Engineer: The target is uncharacterized protein C22F3.15 from Schizosaccharomyces pombe, possibly just one domain of it. The site spans several helices and neighbouring loops, including both ends of the chain.

Target sequence: MYNTYAIIVHVSKLRNSHLFANASAIPNLQAVIRKKLLDSMKSRQKDVASTLKVFLSEIEYANKSSKPVTTDLDVLRVLKKNIKKRKQAIEQFRKAERLDLAEKEESQIQTLRQFLPEHASNI

Starting 68-residue minibinder: SNNGLSLKDAVLVAFIVAKLNAMADGEITVPRKKLKRLRRKLRKVRTKSKETREKIDEILDTISEILK

Analyst: All structures and outcomes here are computed predictions, not measurements.

Engineer: Binder Val30, in a loop, makes a backbone hydrogen bond to target Tyr2. Binder Lys55, in helix 3, lies against target Leu19, Phe20, Ala25 and Ile26, hydrogen bonding to Leu19's backbone. With Val30→Thr/Lys55→Trp, would the complex be more or less stable?

Analyst: About equally stable, by prediction, so the parent sequence, our best so far, stays. Thr30 keeps the backbone bond. Trp55 trades target Leu19 and Phe20 for Leu14 and His18, hydrogen bonding to the latter, perhaps an even exchange.

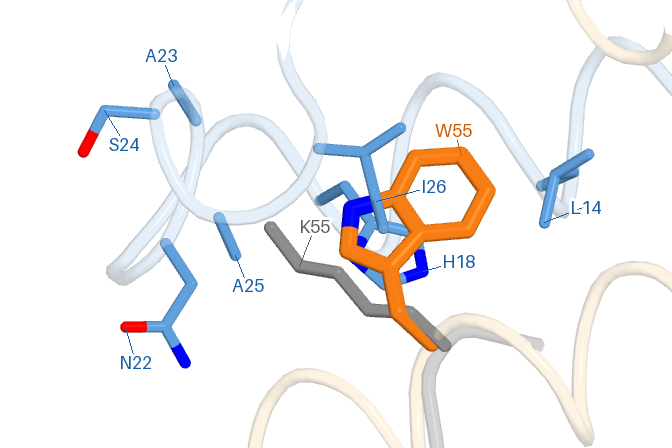
Lys55→Trp, old side chain gray and new orange, with target residues including Leu14, His18 and Ile26 in blue. Only one of the repeated predictions is pictured each time, with dashes for its possible hydrogen bonds; a bond that most other predictions lack is treated as absent in the text.

Engineer: What verdict would you give Lys55→Trp alone, against that same target loop?

Analyst: Neutral; predicted binding is flat, and Lys55 stays. Trp55 meets target Leu14, His18 and Ile26 without a hydrogen bond. Its broad ring may just compensate for the lysine's lost contacts.

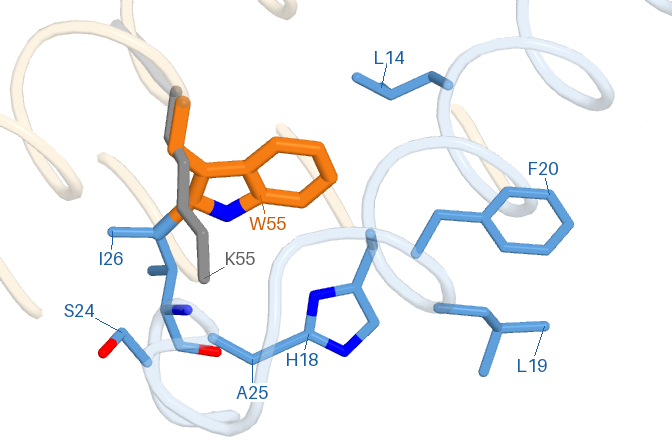
Lys55→Trp beside target Leu14, His18, Leu19, Phe20 and Ile26.

Engineer: In binder helix 1, Leu7 touches target Gln114 and Phe115, while Phe15 touches target Leu76, Pro117 and Ile123. Is Leu7→Tyr/Phe15→Asp a gain-of-binding design?

Analyst: No, it is predicted to lose a great deal. No reliable bound arrangement emerges. Putting aspartate's charge on a nonpolar patch is probably costly, though the larger tyrosine could also contribute.

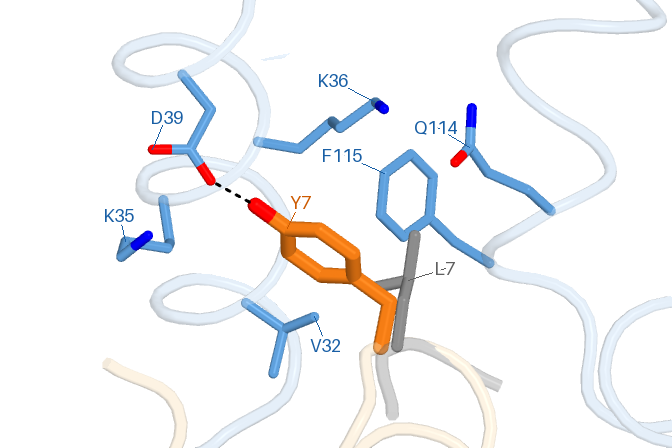
Leu7→Tyr near target Val32, Lys35, Gln114 and Phe115.

Engineer: Leu7→His/Ala22→Val changes that leucine again, plus a helix 1 alanine that grazes target Leu73. Is it an improvement or a regression?

Analyst: A large predicted regression, again without a trustworthy placement. Both designs replacing Leu7 fare badly, which suggests leucine suits the spot beside target Phe115, but neither isolates it. Valine is also a poorer helix former than alanine.

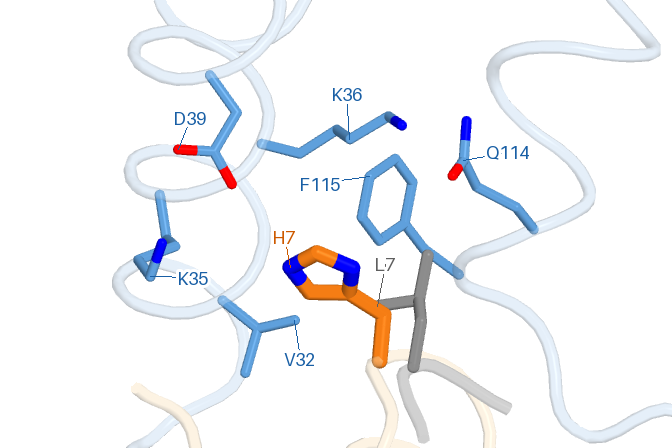
Leu7→His near target Val32, Lys35, Gln114 and Phe115.

Engineer: Binder Lys34, in helix 2, rests on target Asn122 and Ile123, and Lys55 lies on the target's Leu19 loop. Is Lys34→Thr/Lys55→Ile worth synthesizing for tighter binding?

Analyst: Probably not; modelled binding looks unchanged. Thr34 only brushes target Ser121, while Ile55 keeps target Leu19, Phe20 and Ile26. Nonpolar contact seems sufficient at position 55, whether from lysine's stem, tryptophan or isoleucine.

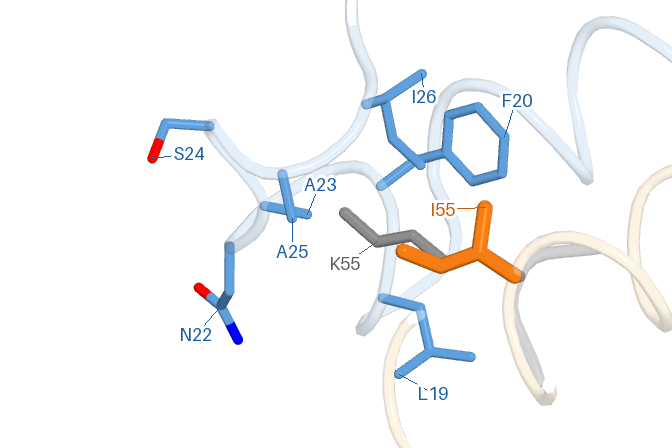
Lys55→Ile with target Leu19, Phe20 and Ile26.

Engineer: In binder helix 1, Lys8 forms a salt bridge with target Glu118. Binder Asn21 lies against target Arg15, with backbone and side-chain hydrogen bonds. Would I regret ordering Lys8→Tyr/Asn21→Glu?

Analyst: Probably; predicted binding gets worse. Tyr8 touches and hydrogen bonds to target Glu118 but cannot pair charges. Glu21 keeps only the backbone bond to target Arg15, forming no salt bridge despite its charge. Either loss could be responsible.

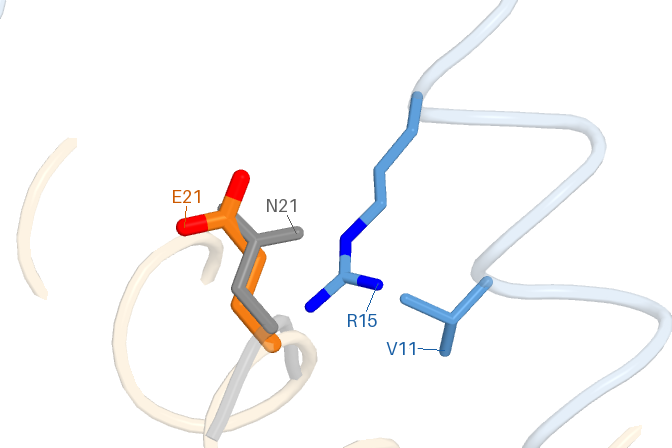
Asn21→Glu beside target Val11 and Arg15.

Engineer: The parent sequence still has Asn21 bonded to target Arg15. Would Asn21→Tyr make the complex more or less stable?

Analyst: More stable, by prediction, and this becomes the parent sequence. Tyr21 gives up the hydrogen bonds and lies against target Val11 and Arg15. Covering the valine and the long arginine side chain with a ring probably outweighs polar bonds that compete with water.

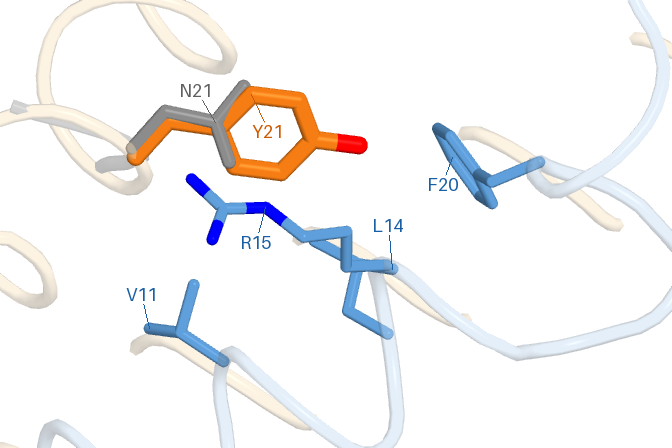
Asn21→Tyr among target Val11, Leu14, Arg15 and Phe20.

Engineer: Binder Asn3, in a loop, now skims target Pro27. Binder Arg32, in helix 2, touches target Tyr2 and makes a backbone hydrogen bond to it. What is your verdict on Asn3→Ile/Arg32→Leu?

Analyst: Neutral; computed binding is flat, and neither edit is kept. Ile3 finds no lasting contact, and Leu32 still touches target Tyr2 without the bond. New contacts from binder Arg37 and Arg40 to target Ile123 may offset losses around that tyrosine.

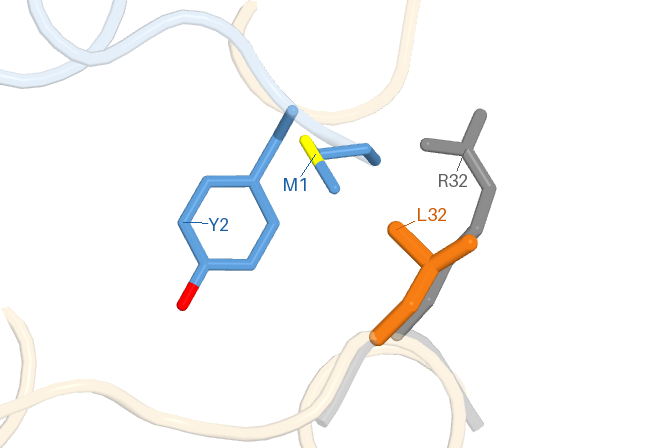
Arg32→Leu beside target Met1 and Tyr2.

Engineer: Binder Phe15 now contacts target Leu76, Pro117, His119 and Ala120. Binder Lys41, in helix 2, touches target His119 and forms a salt bridge with Glu118. Does Phe15→Tyr/Lys41→Glu count as a gain of binding?

Analyst: Yes, it gains predicted binding, and both edits enter the parent sequence. Tyr15 keeps only target Leu76 and Pro117, Glu41 has no consistent partner, and binder Lys19 reaches target Leu73. These contacts don't explain the gain, and neither edit can claim it alone.

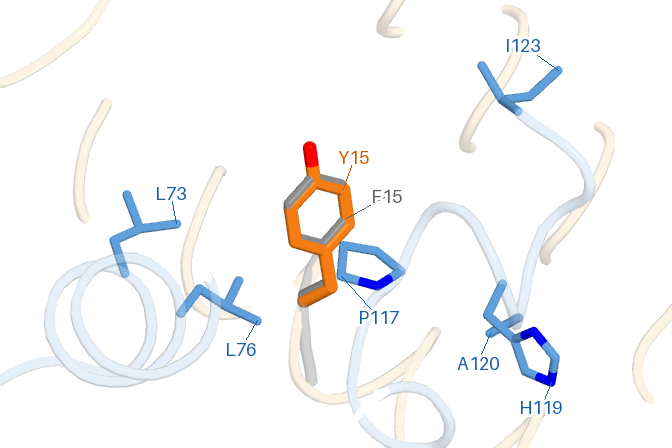
Phe15→Tyr among target Leu73, Leu76, Pro117 and His119.

Engineer: Binder Ala14, in helix 1, lightly touches target Pro27, Asn28, Leu29 and Asp72, while Tyr21 covers target Val11 and Arg15. Is Ala14→Phe/Tyr21→Ile an improvement or a regression?

Analyst: A large regression in the prediction, leaving the binder's position uncertain. Phenylalanine may not fit where alanine already has close neighbours, and losing the Tyr21 ring may add to the damage.

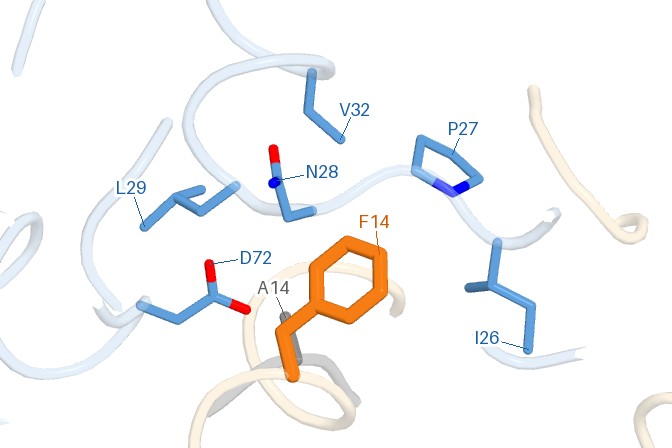
Ala14→Phe among target Pro27, Asn28, Leu29 and Asp72.

Engineer: Binder Glu41 has no regular contact with the target. Is Glu41→Arg worth making for tighter binding?

Analyst: Probably not; expected binding is unchanged, so Glu41 stays. Arg41 forms a salt bridge with target Glu118 and hydrogen bonds to its backbone, yet gains nothing, perhaps because water solvates these groups just as well. A negative charge at position 41 therefore seems unnecessary.

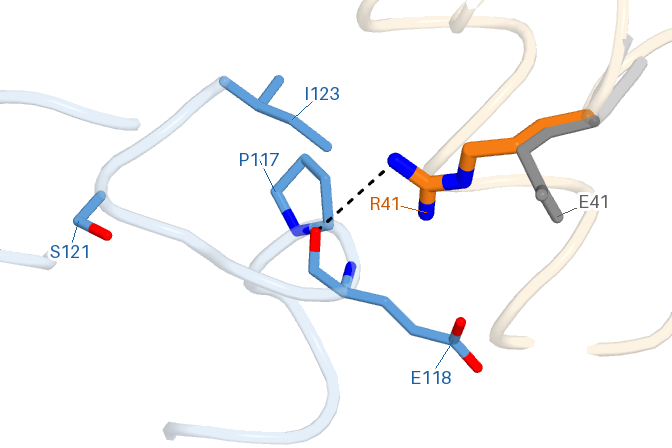
Glu41→Arg near target Pro117, Glu118, Ser121 and Ile123.

Engineer: In binder helix 3, Glu58 hydrogen bonds to target Ser17 and touches Leu19 and Phe20, while Glu65 rests on target His10. Would I regret ordering Glu58→Gln/Glu65→Gly?

Analyst: Not really; predicted binding is unchanged, as is the parent sequence. Gln58 retains the bond to target Ser17 and contact with Phe20, while Gly65 only grazes target Ala6 and His10. An amide apparently serves at position 58, and the side chain at 65 seems dispensable.

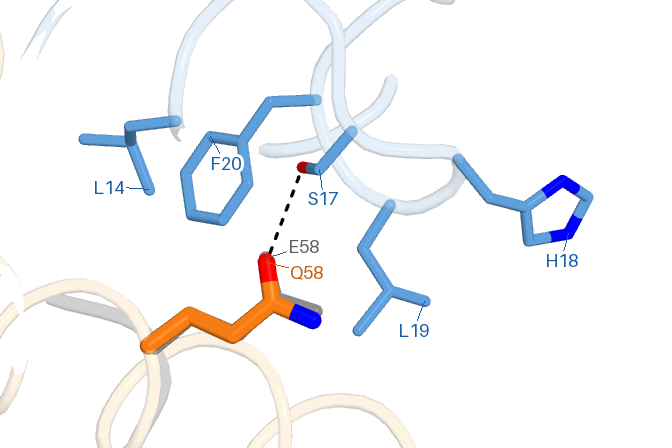
Glu58→Gln beside target Ser17, Leu19 and Phe20.

Engineer: In binder helix 1, Tyr15 touches target Leu76 and Pro117, and Lys19 touches target Leu73. Would Tyr15→Phe/Lys19→Ile leave the complex more or less stable?

Analyst: More stable, as modelled, and both edits carry forward. Phe15 adds target Leu73, His119 and Ala120, while Ile19 spans target Leu73 and Ile123. Removing a hydroxyl and a charge plausibly makes a more continuous hydrophobic face, though their separate effects are unknown.

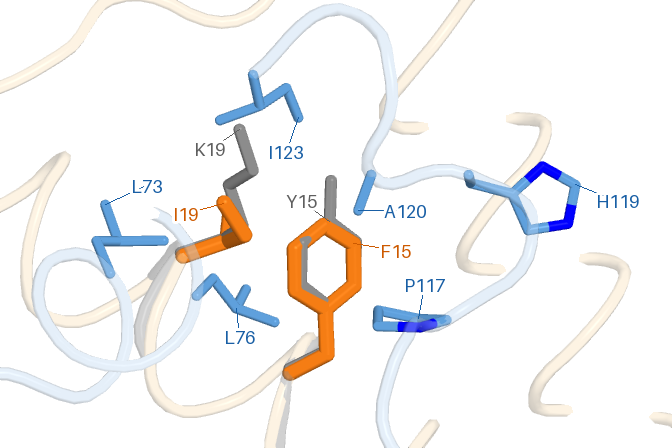
Tyr15→Phe/Lys19→Ile with target Leu73, Leu76, Pro117 and Ile123.

Engineer: Binder Glu58 still bonds to target Ser17 beside Leu19 and Phe20, and Glu65 still meets target His10. How do you judge Glu58→Ile/Glu65→Thr?

Analyst: Unfavourable; predicted binding goes down. Thr65 keeps target His10, but Ile58 leaves the loop for target Leu14, which binder Ile59 and Thr62 no longer touch. Since the design with Gln58 and Gly65 holds level, losing the bond to target Ser17 and the nearby packing is the likelier cause.

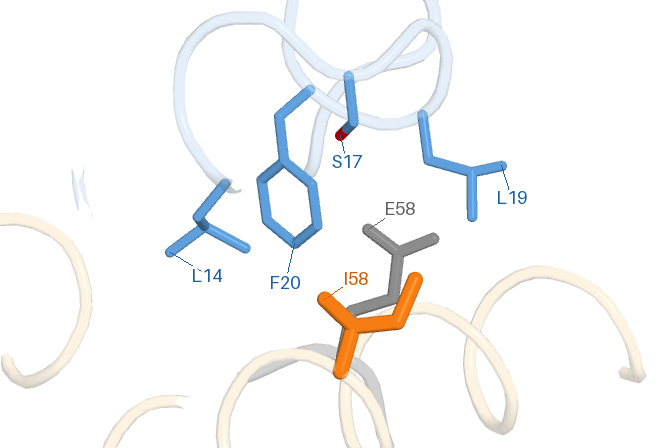
Glu58→Ile among target Leu14, Ser17, Leu19 and Phe20.

Engineer: Binder Lys8 pairs with target Glu118, and binder Pro31, in a loop, makes a backbone hydrogen bond to target Tyr2. Is Lys8→Asn/Pro31→Val a gain-of-binding design?

Analyst: No, predicted binding falls sharply, with no dependable structure for the complex. Asparagine cannot form the salt bridge, and valine may loosen a loop that proline stiffens. Both designs replacing Lys8 lose ground, though each carries another edit.

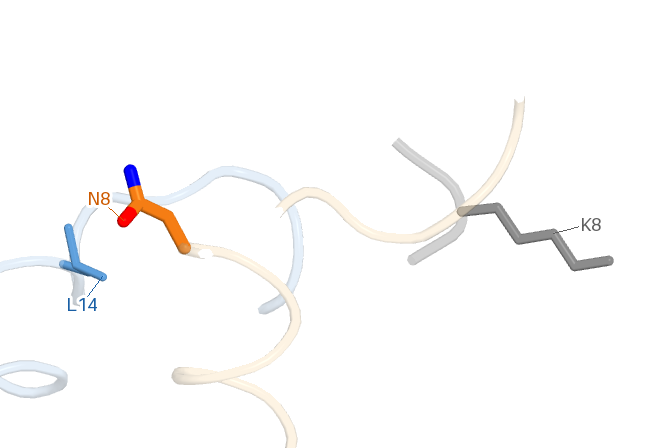
Lys8→Asn, with the old binder overlaid on the new pose and target Leu14 drawn.

Engineer: Which design is best overall?

Analyst: The one carrying Lys19→Ile/Asn21→Tyr/Lys41→Glu, with Phe15 restored. Its predicted binding is far better than the starting design's, with moderate confidence in the interface.

Final sequence: SNNGLSLKDAVLVAFIVAILYAMADGEITVPRKKLKRLRRELRKVRTKSKETREKIDEILDTISEILK

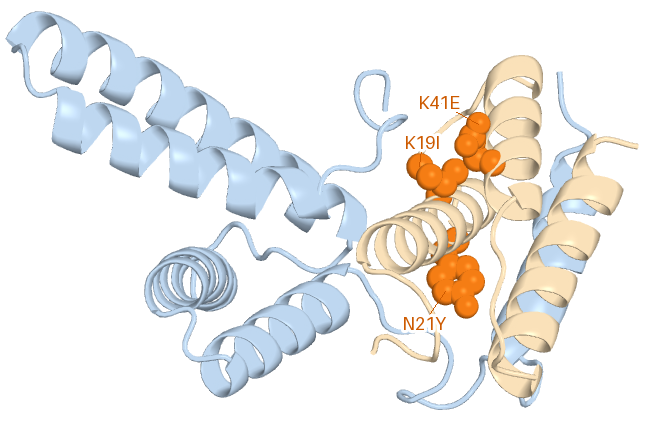
The final complex, target pale blue and binder pale orange, with side chains that differ from the start as orange spheres.

Engineer: What does this target want from a binder?

Analyst: The predictions favour a largely hydrophobic face on binder helix 1: Leu7 against target Phe115, Phe15 and Ile19 over the target patch of Leu73, Leu76, Pro117 and Ile123, and a small residue at 14. The clearest single gain is aromatic Tyr21 against target Val11 and Arg15.

Around that face, they favour Lys8 opposite target Glu118, the Pro31 loop beside target Tyr2, and glutamate or glutamine at 58 to bond with target Ser17. Binder position 55 accepts several side chains with nonpolar bulk, and 41 accepts either charge.

They argue against charge at 15, bulk at 14, a purely nonpolar residue at 58, and replacing Leu7, Lys8 or Pro31, though all these cautions rest on paired edits.